Scientist: How does a binder grip a surface where oily side chains sit among charged ones? This site on a SnoaL-like domain-containing protein from a Gammaproteobacteria bacterium mixes phenylalanines with glutamates and lysine, across helices and strands. The binder is a nanobody, numbered sequentially rather than by an antibody scheme.

The target is MTETEQFEIASNWFKQLEQRDLDQLVSLYSDTRLSFHPTLWNEHIRNRVRARDYFVSFLAKRPQVLAFEGDFLSLGDQSFLYAGTMTLMLSSQIHNTQNRVTARFSFVWTKEDDSHWRILHHHNSVVPAT

The starting nanobody is QVQLVESGGGLVQVGGSLRLSCVVSGSISRYGIMGWYRQAPGKRREMVADITVTGNTDYAGSVKGRFTISRDNAKKTSYLQMNNVKPEDTGVYYCRLIDRRFYWGQGTQVTVSS

The predicted pose of the binder on its target:
Amino acid sequence: MTETEQFEIASNWFKQLEQRDLDQLVSLYSDTRLSFHPTLWNEHIRNRVRARDYFVSFLAKRPQVLAFEGDFLSLGDQSFLYAGTMTLMLSSQIHNTQNRVTARFSFVWTKEDDSHWRILHHHNSVVPAT
Amino acid sequence: QVQLVESGGGLVQVGGSLRLSCVVSGSISRYGIMGWYRQAPGKRREMVADITVTGNTDYAGSVKGRFTISRDNAKKTSYLQMNNVKPEDTGVYYCRLIDRRFYWGQGTQVTVSS
């Protein structure tokens, strides 16, 4: 699998986030083998139902994807890691303002038995203050 | 800097055809994803079509079978062929590139008249 093909798969997460398409975004996550540590919740999410709840809350912040970059590591023919940094713009409804947030991410993508590529693992955390 | 310039918009009769082009200027990677979005007055911007470097396409249900996206990687250009257009296809059409960032064009107006 080429890095170009890996980028095409991994970029779908950023595309669906930017589009605020809840159903499409959640469908990228494995239904049966999910391990997800989201940025804004103190919970280890293990299924799509709970991931949907998280993204209902997160998409209400109207995220805009300003940038993302990272490294691809092949994990055999059917899996790869994508890890890096993303920068988002989030809206504050209380103050009617926008806040830039930089986060570190790790995704493990795997091709499941139905030939769809799914997120098996996702970790997202805010970068430390300097 | 990366810039996206759309062309080919204009007035088209119901059932007619129109071809939009988007040229990317500046330095981009070999795996940028190109797409087209549209926005009608008072509505949110919606996806129309995407195409990857390897030629995989995705379409909104409302345009599937009528619109075709293609790309010329050597020219850094994407095309949206709009066939059998309907009044609901009226709006501003935006070119978009995903290449470590999201890049947007300024938009081109498409107006479908009866």

Colleague: All structures and binding outcomes here are computed, with no experiment behind them. Initially, the binder's CDR1 rests on target T4 and F7, CDR2 meets target E8 and K15, and CDR3 covers a patch including target F14, V65 and F68.

Scientist: Suppose someone swaps in Y31->R/T57->I. Is that an upgrade?

Colleague: Yes, a predicted upgrade, and it becomes the current lead. In CDR1, arginine keeps tyrosine's packing on target T4 and F7 and adds a salt bridge to target E3. Position 57 in CDR2 makes no lasting contact either way. The bridge may help, but neither mutation is tested alone.

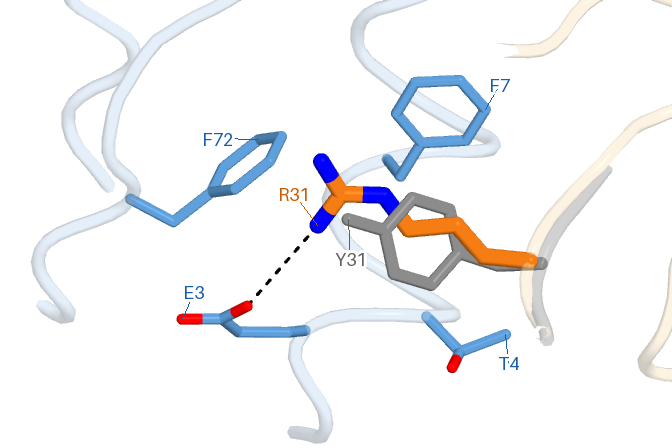
Y31->R near target E3, T4 and F7, with the old side chain gray, the new one orange and target residues blue. Only one of the repeated predictions is pictured each time, with dashes for its possible hydrogen bonds; some don't hold up in repeat predictions, and the text doesn't count them.

Scientist: Does T54->Y/R100->L gain or lose affinity against the current lead?

Colleague: It is predicted to lose a great deal, with no reliable docking. The binder's T54 hydrogen-bonds to target E8 through both backbone and side chain, an arrangement tyrosine may be too long to copy. R100 in CDR3 bonds backbone to backbone with target F68, which leucine could in principle preserve.

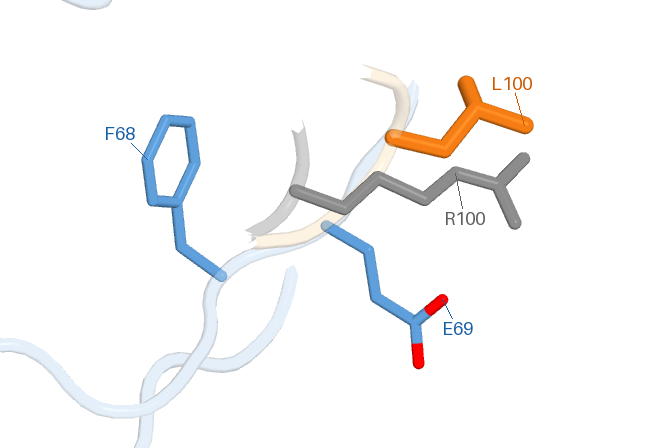
R100->L beside target F68 and E69.

Scientist: Would you keep or drop R31->K/I33->T/N56->D?

Colleague: Drop it; predicted binding suffers badly, and the placement is uncertain. Lysine retains R31's charge, but threonine offers less oily surface where the binder's I33 lies on target F7 and E8. Aspartate 56 could also repel that glutamate, which N56 only grazes.

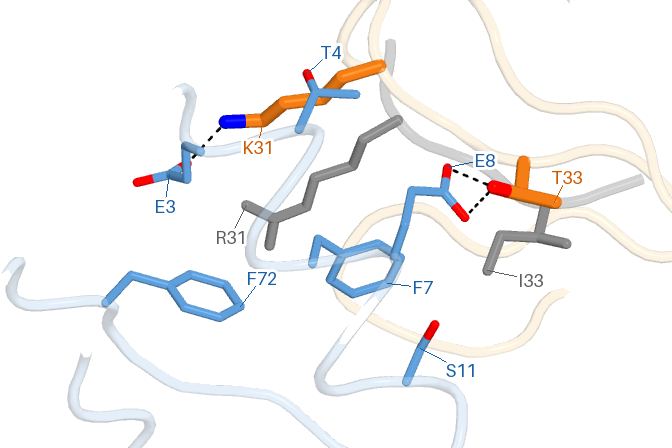
R31->K and I33->T near target E3, T4, F7 and E8.

Scientist: Is T52->Y/T54->Y deleterious?

Colleague: Yes, it is predicted to be, and no trustworthy complex emerges. Both CDR2 threonines pack against target E8 and hydrogen-bond to it. Tyrosines still have hydroxyls, but probably hold them too far out.

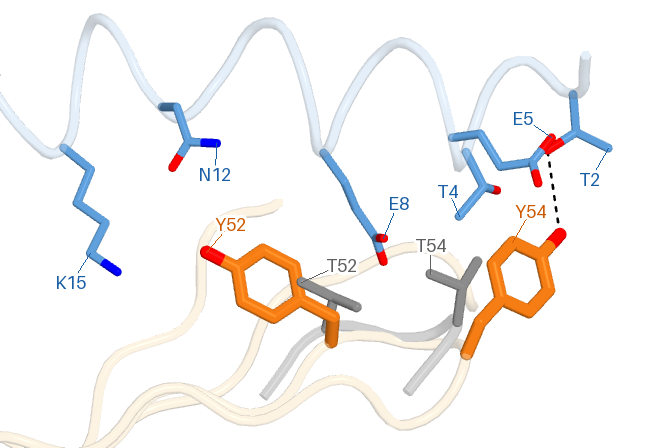
T52->Y and T54->Y around target E5, E8 and N12.

Scientist: Is R31->F/T54->V/F102->W worse than the current lead?

Colleague: Yes, far worse in the prediction, with no clear binding mode. Phenylalanine cannot form R31's salt bridge, and valine lacks T54's hydroxyl. Tryptophan may crowd the spot where the binder's F102 touches target F14, K15, E18, V65 and F68. Any of these could be responsible.

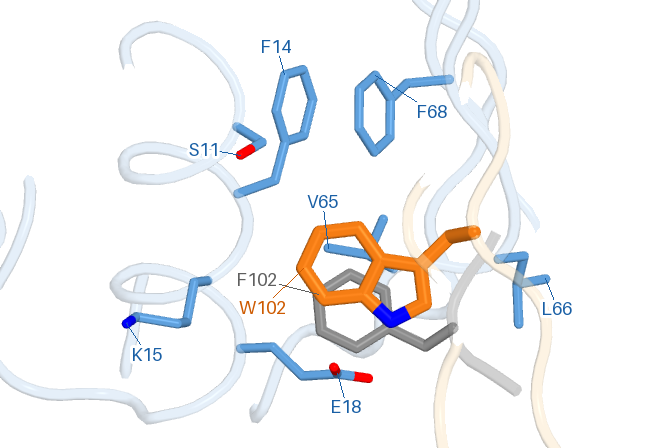
F102->W among target F14, K15, E18, V65 and F68.

Scientist: What does I33->M/D50->Y do to binding strength?

Colleague: Computed strength falls sharply, and the model cannot place the binder confidently. Tyrosine removes the charge that pairs D50, in CDR2, with target K15. Methionine stays hydrophobic against target F7 but is more flexible than isoleucine.

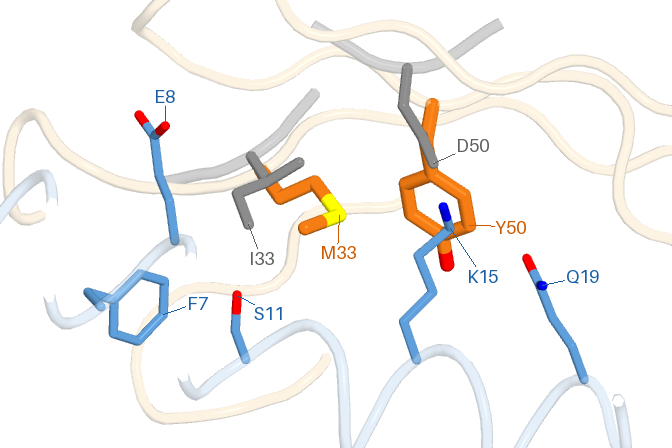
I33->M and D50->Y near target F7, E8 and K15.

Scientist: Would D50->H/T52->Q be an upgrade?

Colleague: No, a large predicted downgrade, without a dependable structure. Histidine cannot supply D50's negative charge for target K15. Glutamine can donate hydrogen bonds, but may overshoot target E8, which the shorter T52 reaches.

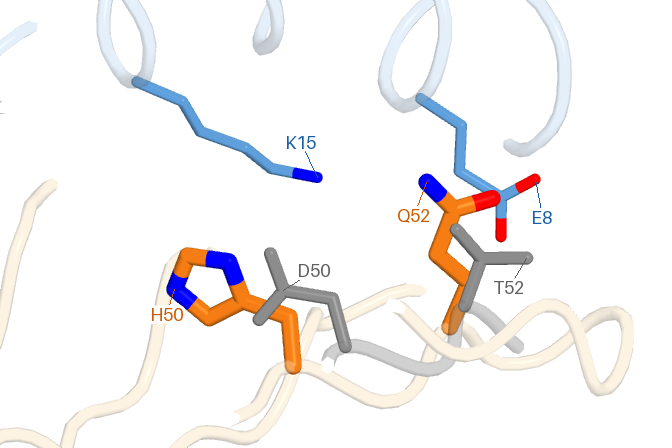
D50->H and T52->Q beside target K15 and E8.

Scientist: Does V53->A/R100->K gain or lose affinity?

Colleague: It gains predicted affinity and becomes the current lead. Alanine in CDR2 gives up valine's packing on target T4 but retains the backbone hydrogen bond to target E8. Lysine keeps both the positive charge and the backbone bond to target F68. These contacts don't explain the gain.

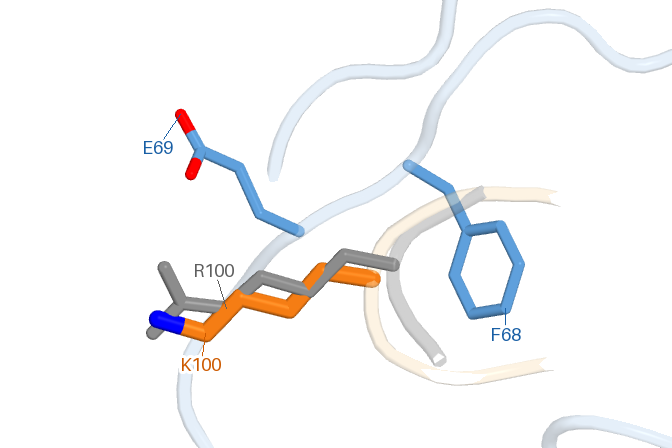
R100->K beside target F68 and E69.

Scientist: Keep or drop A53->Y/T54->K/K100->Y?

Colleague: Drop it; modelled binding is much poorer and the orientation unresolved. Lysine 54 might seem a natural partner for target E8, but it replaces threonine's short-range hydroxyl bond. The tyrosines add bulk at two positions that bond through the backbone, to target E8 and F68.

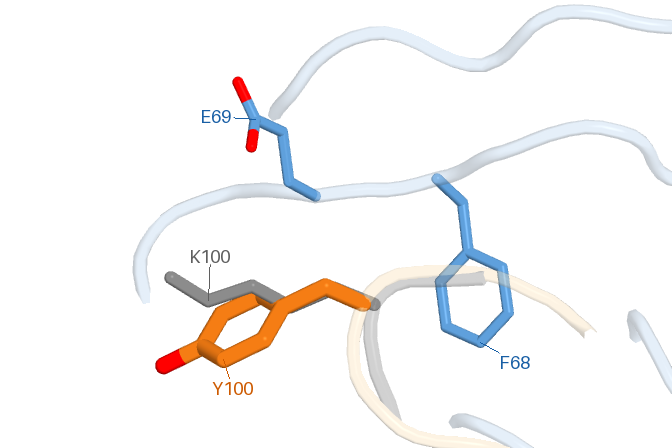
K100->Y beside target F68 and E69.

Scientist: Is R31->F/R96->D/F102->Y deleterious?

Colleague: Yes, severely so by prediction, and no convincing fit is found. Position 31 loses the charge that pairs with target E3. Aspartate reverses the charge at CDR3's R96, which only brushes target K15. Tyrosine brings a hydroxyl to F102's partly oily niche, where it may be costly to bury.

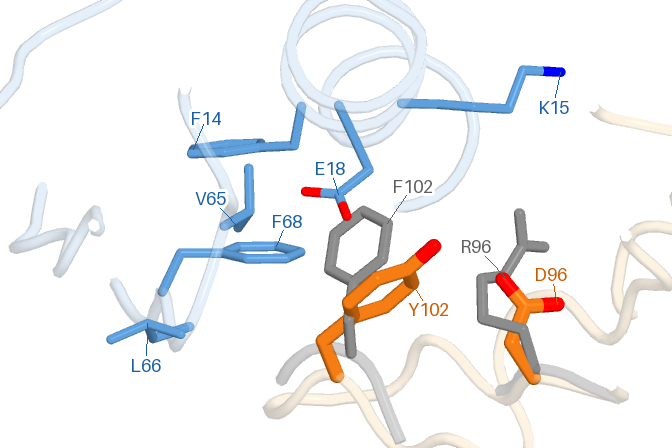
R96->D and F102->Y, overlaid on the earlier design's pose, near target F14, K15, E18 and V65.

Scientist: Is T52->R/T54->N worse than the current lead?

Colleague: Yes, it is expected to be much worse, with the docking in doubt. Arginine and asparagine can both hydrogen-bond to a carboxylate, so I infer that target E8 needs the threonines' compact geometry as well as their polarity.

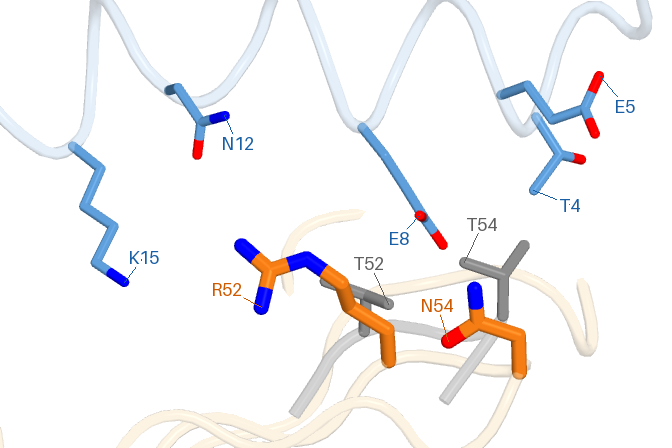
T52->R and T54->N around target E5, E8 and N12.

Scientist: How does R31->L/A53->L affect binding strength?

Colleague: Predicted strength decreases. Leucine 53 packs on target T4 and keeps the backbone bond to target E8. However, leucine 31 loses arginine's contacts with target E3, T4 and F7, and the binder's I33 slips off F7 too. That suggests a loosened CDR1, though either mutation could cause it.

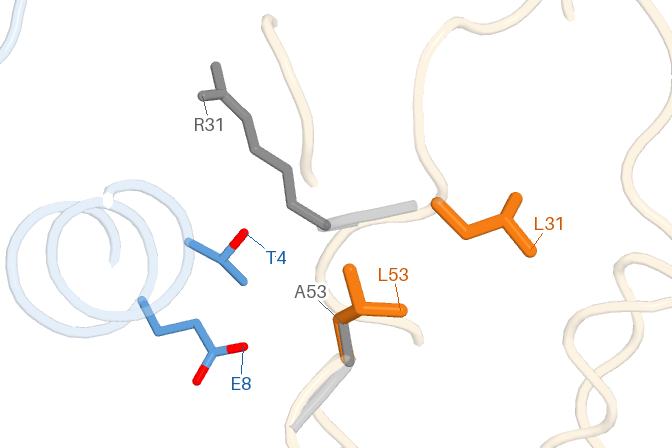
R31->L and A53->L near target T4 and E8, with the old binder overlaid on the new pose.

Scientist: Suppose we take D50->Y/F102->Y. An upgrade?

Colleague: No, a steep predicted downgrade, with no credible arrangement. It removes the salt bridge to target K15 and makes the ring against target F14 and V65 more polar. Both mutations appear in earlier losing candidates, but never alone.

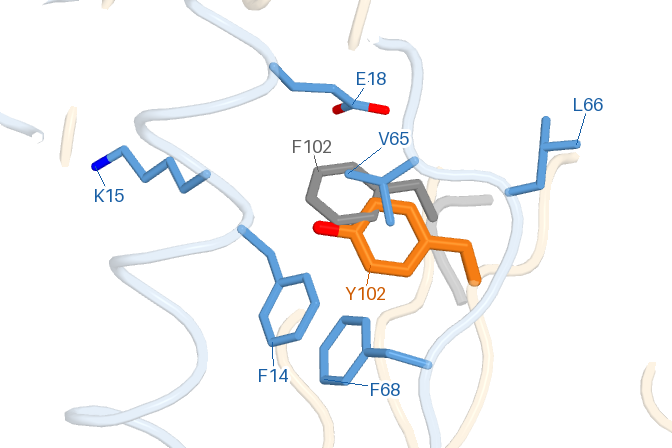
F102->Y among target F14, K15, E18 and V65.

Scientist: Does R30->S/G32->A/I98->L gain or lose affinity?

Colleague: The model has it gaining, so it becomes the current lead. In CDR3, leucine keeps isoleucine's contact with target F68 and also reaches target K15, perhaps because it branches farther from the backbone. CDR1 positions 30 and 32 have no persistent target contact before or after. Alanine might stiffen that loop, so the credit can't be assigned.

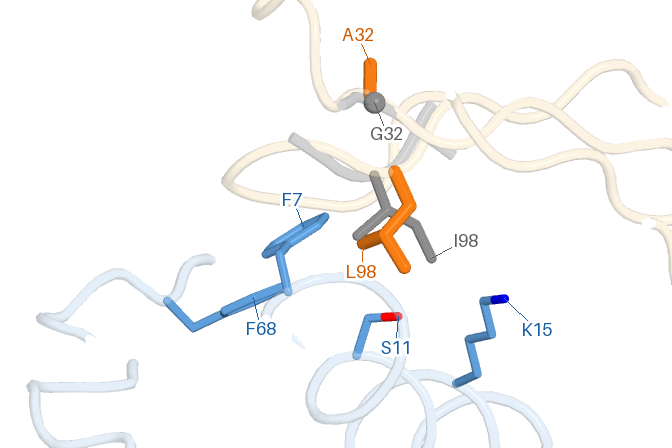
G32->A and I98->L near target F7, K15 and F68.

Scientist: Would you keep T54->K/D99->L/F102->Y?

Colleague: I would drop it; computed binding suffers greatly, and its position on the target is unsettled. The binder's D99 only skims target F7 and F68. Leucine might suit those rings, but any benefit could be hidden by losing T54's hydroxyl at target E8 and altering F102.

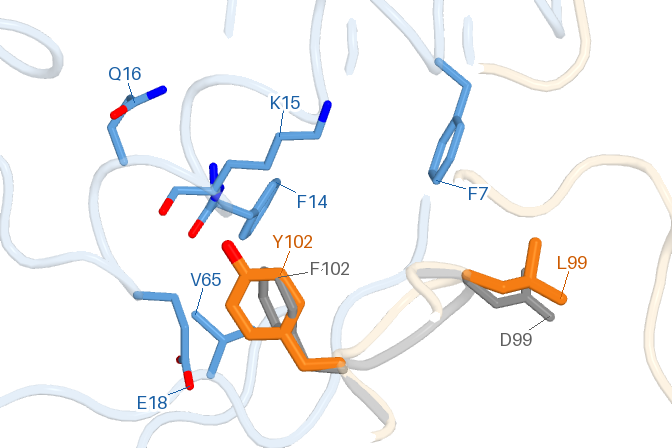
D99->L and F102->Y, overlaid on the earlier design's pose, near target F7, F14, K15 and V65.

Scientist: Is D50->E/F102->P deleterious?

Colleague: Yes, it is predicted to weaken binding. Glutamate keeps the salt bridge to target K15 and adds packing there. The binder's M47 and D58 also engage that lysine, and its R96 pairs with target E18. But proline retains only target V65 of phenylalanine's partners, losing F14, K15 and E18, while the binder's L98 leaves K15. The new contacts apparently cannot make up for the ring.

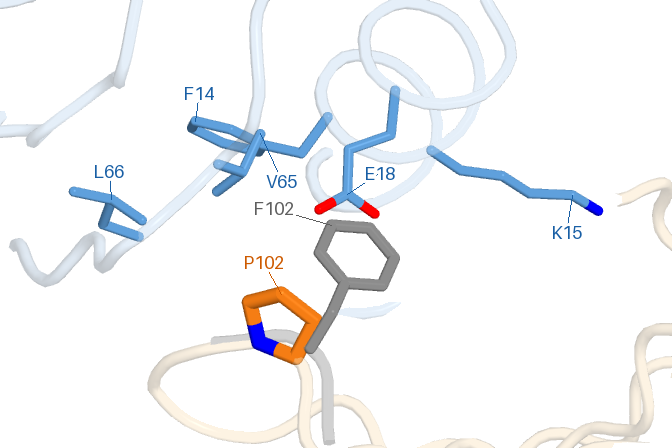
F102->P near target F14, K15, E18 and V65.

Scientist: Which design comes out best overall?

Colleague: The one carrying R30->S/Y31->R/G32->A/V53->A/T57->I/I98->L/R100->K. It is predicted to bind far better than the start, with a moderately confident interface. In its model, the binder's K100 forms a salt bridge with target E69, while R31 packs on target T4 and F7 without the E3 bridge.

Its sequence is QVQLVESGGGLVQVGGSLRLSCVVSGSISSRAIMGWYRQAPGKRREMVADITATGNIDYAGSVKGRFTISRDNAKKTSYLQMNNVKPEDTGVYYCRLLDKRFYWGQGTQVTVSS

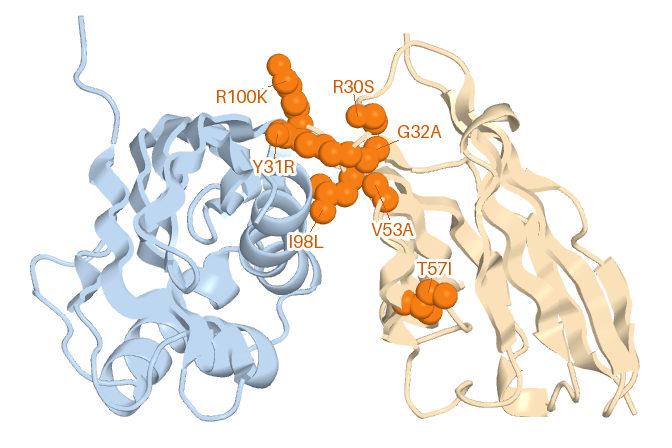
The final complex, with the target pale blue, the binder pale orange and side chains that differ from the start as orange spheres.

Scientist: So what does this target want from a binder?

Colleague: The predictions favor short hydroxyl side chains at binder positions 52 and 54 around target E8, with a small residue between them, and an acid at 50 for target K15. They favor phenylalanine at 102 against target F14 and V65, leucine at 98 across target K15 and F68, and isoleucine at 33 with arginine at 31 over target F7. Position 100 should keep its backbone bond to target F68, preferably with a positive side chain near target E69.

They argue against bulky or long replacements for the two threonines, neutralizing position 50, and enlarging or removing the ring at 102. Since every candidate combines mutations, these single-position preferences remain inferences.